# Substitutions in a minibinder against a Parcubacteria nucleotidyltransferase domain

The binder covers a largely helical surface on a polymerase beta nucleotidyltransferase domain-containing protein from the Parcubacteria group. This surface combines two mostly hydrophobic patches with a more polar loop between them. The structures are models, and every gain, loss or lack of effect described here is a computational estimate.

Target sequence: MKKLKFSAEERTKLKHLGVDAVILFGSRAIGMAREKSDFDIGILVRDPKIIFSPEKKSTLYDQLYDILSENIRQLVNIDIVFLQNVSAELQAHVMKHGKILYESDPNAFPNFKEQVMLQYADFAPLRTIFQSGTLSHIQ

Starting binder sequence (84 residues): SDEEVLEKILEYAKKALKEGRLAELQFAIYQFGSVLQNVDVDYKGIIEITEKLLEMLKKYAKDNDSEEAKDLVETLEVILEQMQ

Backbone model:
């Protein structure tokens, strides 16, 4: 399996885009992937305001997809998620099983992981309600 | 219902703010914004609750001279703009 490595130019682009970390998760992160398996990519951004603005989020998504598709160069699905903008269950999964591919700030991922794991434990009373709402959107 | 999910997240956020628990408040605000992007609801009642939370958060940020709270004010303002 090809492990993603970013060139100096790619790392410079990622830093300029405000990306604090790029995390591989899913089957490729746990060593269960096949050639056709998806690339599941988690992005930690410095400024969450960007990803809560749909237009800015879409622009950033496209820019990240271009960088990743040029790096991977395979006809496989690349699923990009912004870690501040996903369910707590997915956040916890990525924090437990994800592999860091890139960091511009070595403290960003550990700090986010700590907050997610603490809040995930406290989040239990609302978990059923979030899953119910999440299920209503799954197509 | 999706409206009930949004309301419960906002009530959790309000409780966290009243107790000065900014990490839990941030978590709740991010979850609120995330769910909001994936639902199609009548926002009218949710807007009113969100505006009240924003007012409380602005007061907290000023009273405590808190950069963390100021950042959350800005984030919640962006989220509120989506609802208009």
């Amino acid at each position: 399996m090809k492990k993603l490595k970013f060139s100096a130019e790619e790392r410079t682009k990622l830093k300029h885009l405000g990306v604090d970390a790029v995390i591989l998760f899913g089957s490729r992160a746990i060593g269960m992937a096949r050639e056709k398996s998806d690339f599941d990519i988690g992005i930690l951004v410095r400024d969450p305001k960007i990803i809560f603005s749909p237009e800015k989020k879409s622009t950033l998504y496209d820019q990240l997809y271009d960088i990743l598709s040029e790096n991977i160069r395979q006809l496989v699905n690349i699923d990009i998620v912004f870690l501040q903008n996903v369910s707590a269950e997915l956040q916890a999964h990525v924090m437990k099983h994800g592999k860091i591919l890139y960091e511009s700030d070595p403290n960003a991922f550990p700090n986010f992981k700590e907050q997610v794991m603490l809040q995930y434990a406290d989040f239990a009373p609302l978990r059923t309600i979030f899953q119910s709402g999440t299920l209503s959107h799954i197509q | 219902s999706d409206e009930e999910v949004l309301e419960k997240i906002l009530e959790y956020a309000k409780k966290a703010l009243k107790e000065g628990r900014l990490a839990e408040l941030q978590f709740a605000i991010y979850q609120f914004g995330s769910v909001l992007q994936n639902v199609d609801v009548d926002y009218k009642g949710i807007i009113e609750i969100t505006e009240k939370l924003l007012e409380m958060l602005k007061k907290y940020a000023k009273d405590n001279d808190s950069e963390e709270a100021k950042d959350l004010v800005e984030t919640l303002e962006v989220i509120l703009e989506q609802m208009q």

Binder helix 1 lies against target L126, I129 and F130. Helix 2 crosses the target's Q84–S87 loop and reaches Q119 and F123, while helix 4 covers target P48–P54. Each mutant is built on and compared with the reference, the best design up to that point. Substitutions always refer to the binder.

## Y12→W

Y12→W leaves predicted binding essentially unchanged, and the reference stays. In helix 1, tyrosine rests on target L126, and the larger indole also reaches F123. Binder K8 meanwhile loses touch with target I129, which may offset the gain.

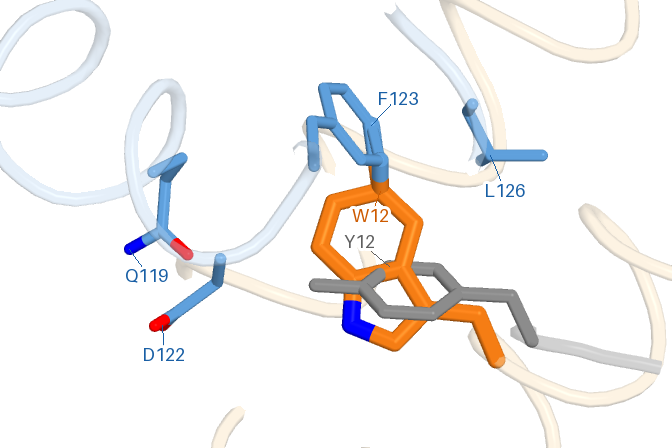
Y12→W beside target F123 and L126, with the old side chain gray, the new one orange and target residues blue. In every panel, a dashed line is a polar contact in that particular model; only those that persist from model to model count as bonds in the text.

## T75→I

The T75→I mutant is predicted to bind more tightly and becomes the reference. Threonine in helix 4 meets only target F52, whereas isoleucine spans F52 and P48. Replacing a hydroxyl with hydrocarbon probably suits this nonpolar patch, although binder E24 loses its contact with target Q119.

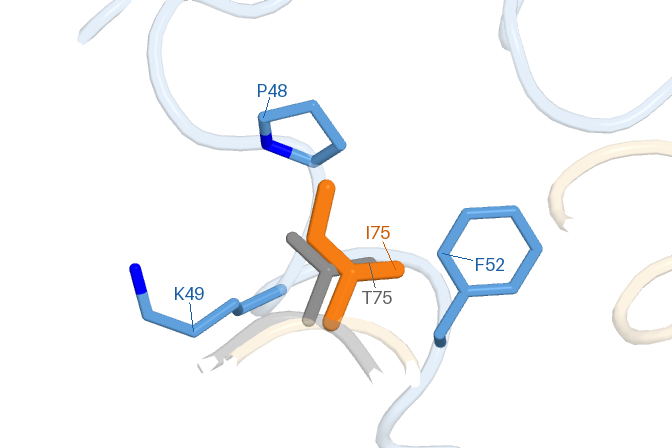
T75→I with target P48, K49 and F52.

## S34→N/I75→F

The calculation strongly disfavors S34→N/I75→F. Asparagine in helix 2 keeps serine's hydrogen bond to target N85 and adds others to the Q84 and V86 backbone. F75 stays on target F52 but trades P48 for K49. The binder shifts, pulling its Y30 off target F52 and Q84 and breaking the bond from its Q31 to target V86. The new hydrogen bonds apparently fail to compensate, but neither substitution can be blamed alone.

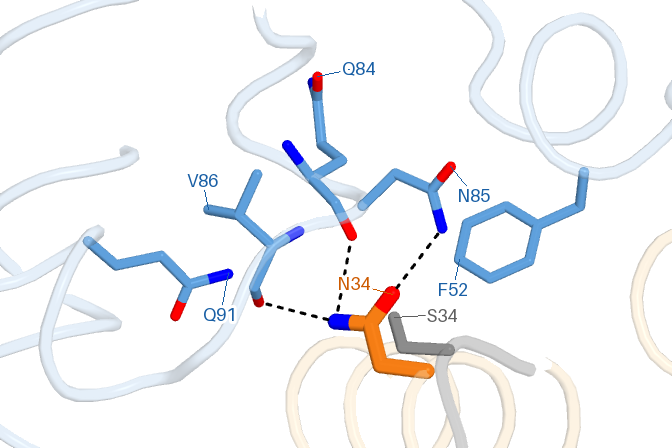
S34→N with target F52, Q84, N85 and V86.

## D71→E

D71→E makes no appreciable difference to the calculation and is not kept. Neither acidic side chain at this helix 4 position makes a lasting contact with the target, and the charge is conserved.

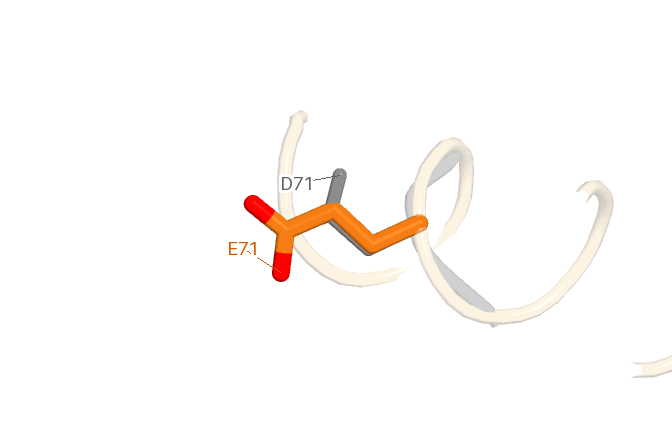
D71→E, with no target residue near enough to be drawn.

## F27→W

With F27→W, the binder is predicted to bind more weakly. Phenylalanine in helix 2 nestles among target A88, Q119, F123 and L126, but tryptophan retains only A88 and Q119. The bulkier ring seems unable to settle against the two large hydrophobic residues, so F27 stays.

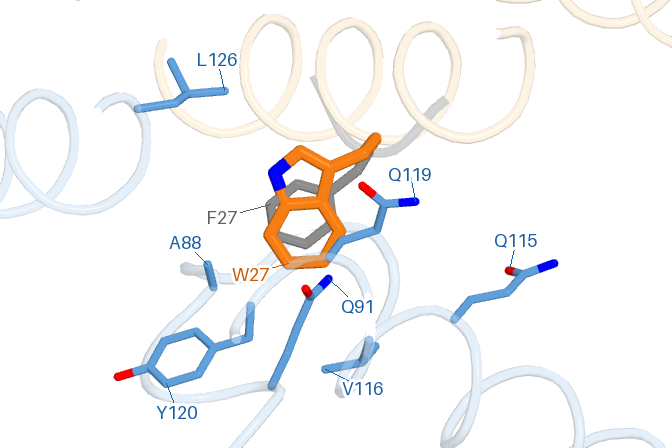
F27→W among target A88, Q119 and L126.

## V5→A

The calculation is indifferent to V5→A, and the reference is unchanged. Valine in helix 1 touches target I129 and L135, while alanine reaches only L135. The contact with I129 thus appears to contribute little.

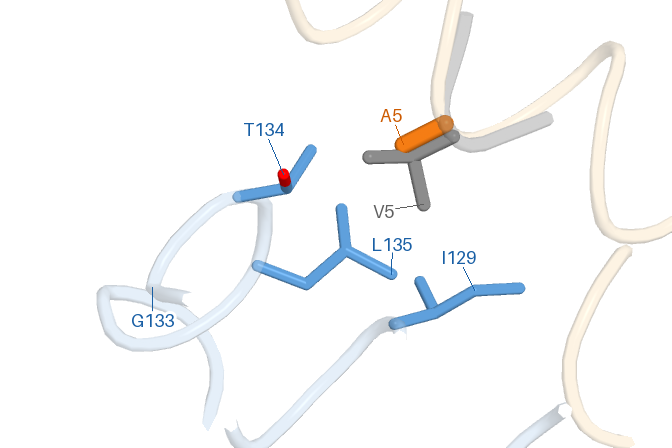
V5→A near target I129 and L135.

## R21→N

R21→N is predicted to bind about as well as the reference and is set aside. Neither residue at this loop position holds a steady contact with the target. Elsewhere, binder E24 regains target Q119 and binder Q31 hydrogen-bonds to target Q91, without evident benefit.

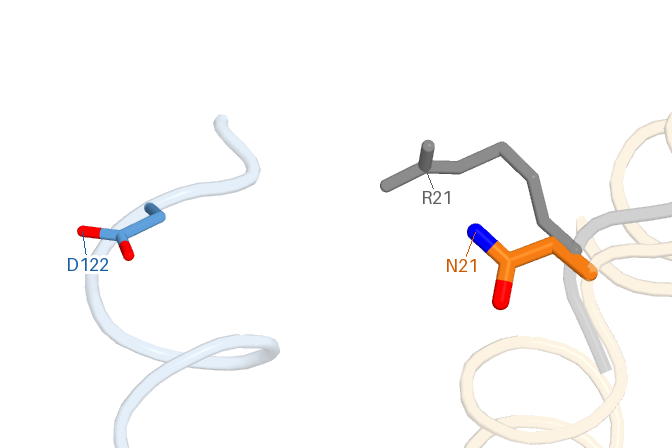
R21→N near target D122.

## S34→Y

S34→Y is favored by the calculation and carried forward. Serine hydrogen-bonds to target N85, whereas tyrosine gives up that bond and lies along N85, V86 and S87, extending to I138. Covering the loop with a broad ring is apparently worth more than the small polar contact.

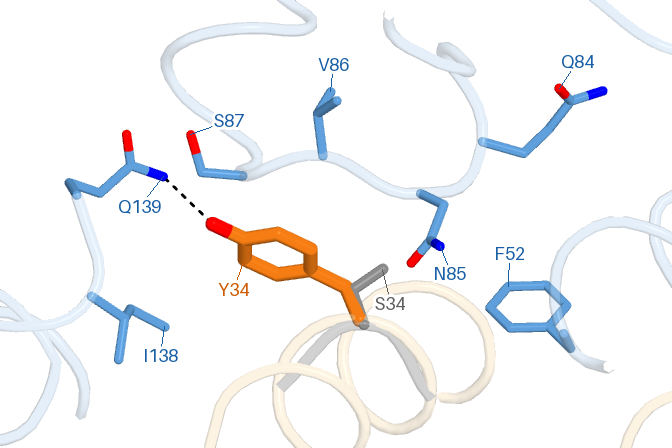
S34→Y with target N85, V86, S87 and I138.

## E24→R/Q31→V

The double mutant E24→R/Q31→V, both in helix 2, is predicted to bind more weakly and is dropped. R24 exchanges contact with target Q119 for a salt bridge to D122. V31 touches target F130 but cannot make glutamine's hydrogen bonds to the V86 and A88 backbone. Losing those bonds is a plausible cause, although the two substitutions are not tested separately.

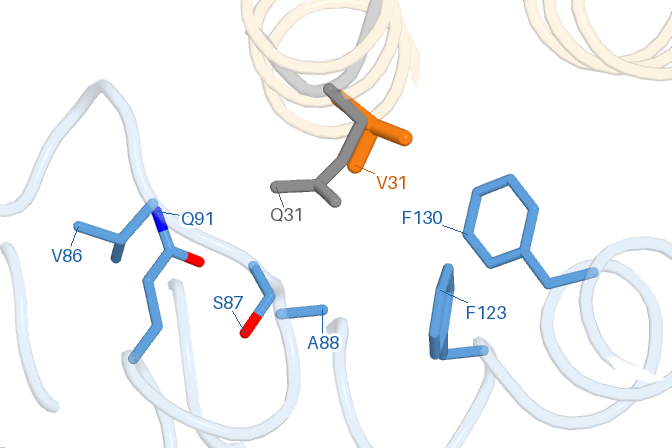
Q31→V with target V86, A88 and F130.

## S1→H/Y34→L

S1→H/Y34→L is disfavored, so the reference stands. The N-terminal serine only grazes target T134, and histidine finds no stable partner. L34 keeps target V86 and I138 but leaves N85 and S87, and binder Q31 loses its hold on target A88. Reduced coverage of the loop is the likelier explanation, though the pairing leaves this uncertain.

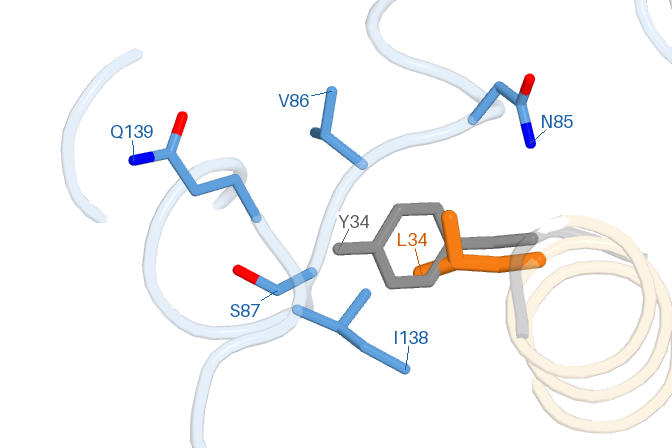
Y34→L with target N85, V86, S87 and I138.

## Y12→W/Q82→S

Together, Y12→W/Q82→S are predicted to tighten binding, and both enter the reference. In the preceding model, Y12 merely brushes target Q119, while W12 lies against F123 and L126. Serine in helix 4 preserves glutamine's contact with target P54. Binder V35 gains target F130 in place of L135, and binder Y34 leaves target I138. Because Y12→W alone was neutral in the starting design, the gain could reflect S82, the combination or the changed background.

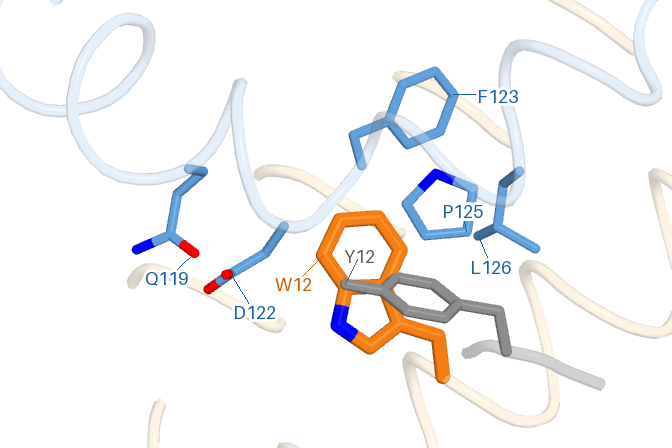
Y12→W with target Q119, F123 and L126.

## A23→R

Predicted binding holds level with A23→R, which is not adopted. Alanine in helix 2 sits at the fringe of target Q115, and the much longer arginine only skims Q115 and Q119. Its charge finds no evident partner.

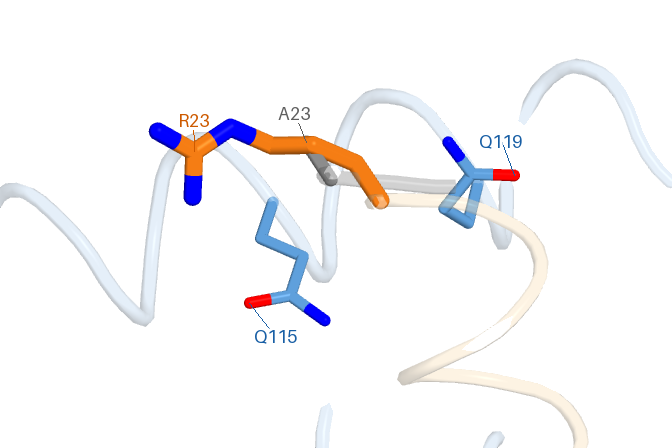
A23→R near target Q115 and Q119.

## K8→A

K8→A is neither favored nor disfavored, and lysine stays. In helix 1, lysine lies across target L126 and I129, while alanine keeps only I129. Neither the long side chain nor its charge appears necessary.

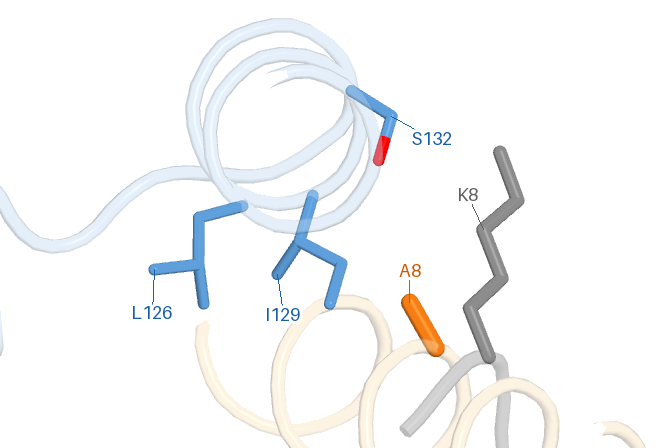
K8→A with target L126 and I129.

## E74→V

The E74→V mutant is predicted to bind much more weakly and is discarded. Glutamate in helix 4 forms a salt bridge with target K49. Valine still touches the lysine but cannot pair with its charge, and neighboring binder I75 loses target P48. The ion pair probably helps secure this end of the interface.

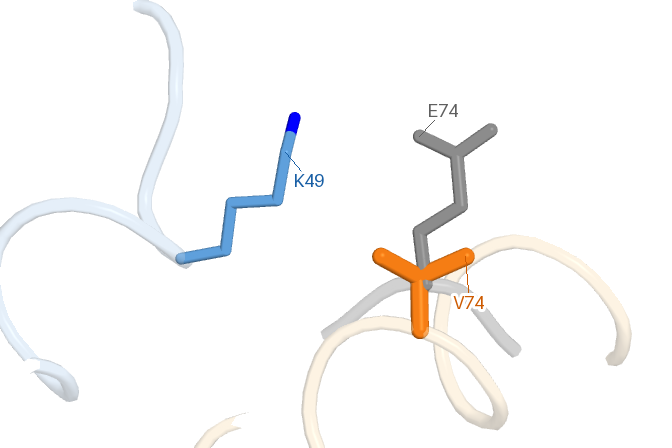
E74→V opposite target K49.

## K8→W/A23→S

K8→W/A23→S has no clear effect on predicted binding, and neither substitution is retained. W8 covers the same target residues as lysine, L126 and I129, while S23 turns a marginal contact with target Q115 into a hydrogen bond. Along with the single mutants, this suggests that both positions are permissive.

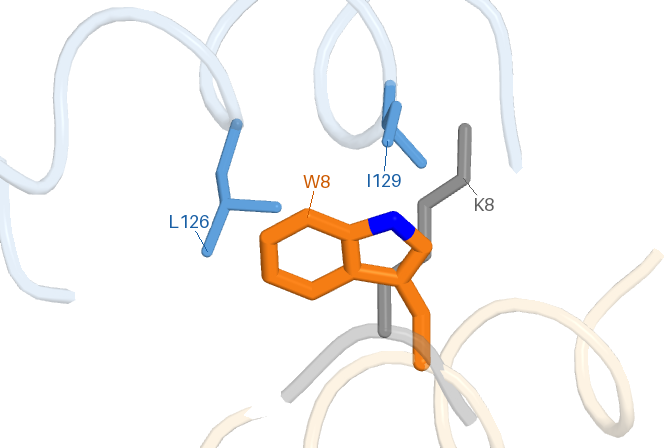
K8→W with target L126 and I129.

## V78→H

V78→H is heavily disfavored by the calculation, so valine remains. Valine in helix 4 fits against target K49, F52 and S53, and histidine loses K49. Binder Q37 also loses its hydrogen bonds to target K57 and the I51 backbone. The larger, more polar ring probably unseats the binder here, and new contacts from helices 1 and 2 do not make up for it.

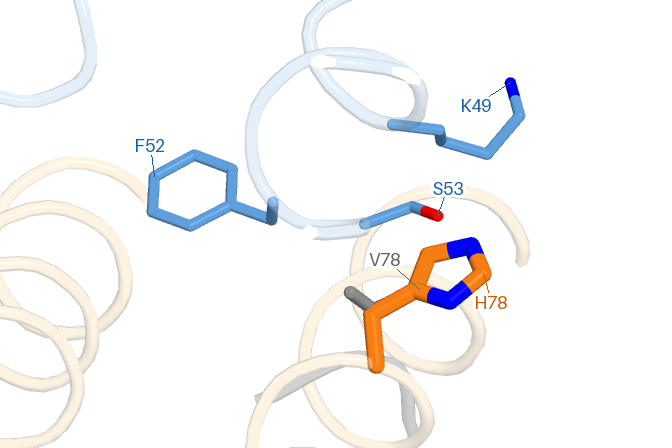
V78→H with target K49, F52 and S53, the old binder superposed on the new pose.

## V35→E

A large drop in predicted binding follows V35→E, which is rejected. Both side chains contact target F130 from helix 2, and binder W12 loses target F123. The contacts change little for so large an effect. A likely reason is the cost of stripping water from a carboxylate placed against a hydrophobic surface.

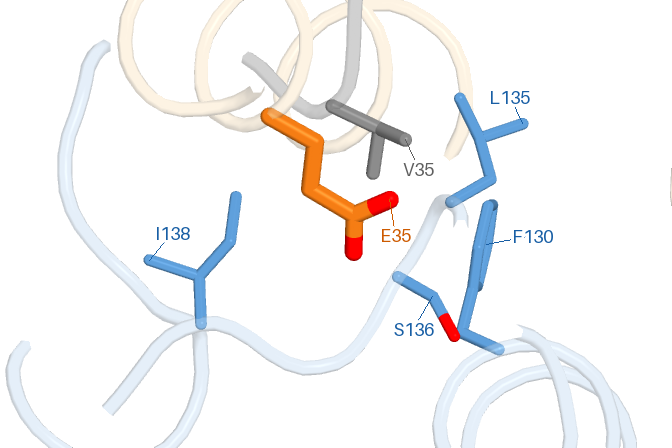
V35→E with target F130, L135 and I138.

## Y30→W/K52→E

Y30→W/K52→E is predicted to bind more weakly and is not carried forward. W30 in helix 2 keeps tyrosine's contacts with target P48, F52 and Q84 and adds F112. Binder position 52, in helix 3, has no steady target contact with either charge. Binder V5 slips off target F130, but the contacts do not clearly explain the decline or assign it to one substitution.

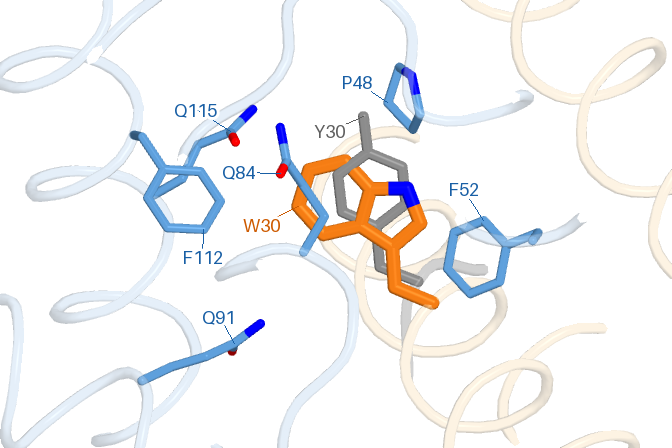
Y30→W with target P48, F52, Q84 and F112.

## Final design

The best design carries Y12→W/S34→Y/T75→I/Q82→S. It is strongly favored over the starting binder, and its interface is predicted with confidence.

Final binder sequence: SDEEVLEKILEWAKKALKEGRLAELQFAIYQFGYVLQNVDVDYKGIIEITEKLLEMLKKYAKDNDSEEAKDLVEILEVILESMQ

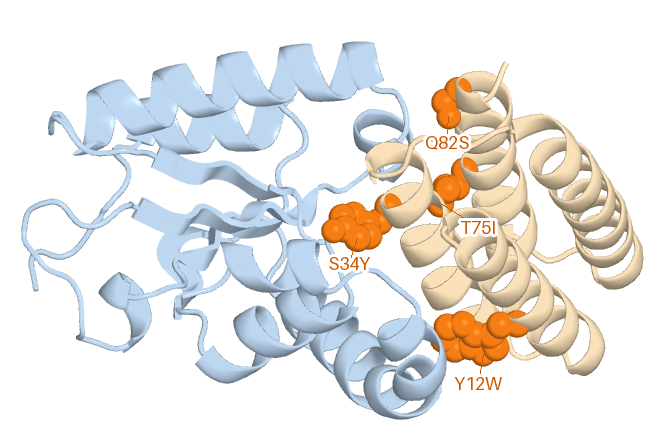
The final complex, with the target pale blue, the binder pale orange and side chains that differ from the start as orange spheres.

## What the predictions favor

On the target's P48–P54 patch, the predictions favor compact aliphatic side chains at binder positions 75 and 78, with an acidic residue at 74 to pair with target K49. Removing that charge or placing histidine at 78 is strongly disfavored.

Along the target's Q84–S87 loop, they favor a broad aromatic residue, tyrosine, at binder position 34. Binder Q31 and Q37 provide hydrogen bonds to the target backbone, and binder Y30 bridges to target F52. These three seem worth preserving, although none is tested alone.

On the patch around target F123, L126 and F130, phenylalanine is preferred to tryptophan at binder position 27, and nonpolar valine is much preferred to glutamate at 35. Binder W12 also covers this patch, but its benefit appears only in a mutant that includes S82.

Binder positions 5, 8, 21, 23 and 71 tolerate the substitutions tried without predicted gain. Extra bulk or hydrogen bonds do not by themselves improve the prediction, and changes that disturb the central packing, break the salt bridge or bury an unpaired charge are best avoided.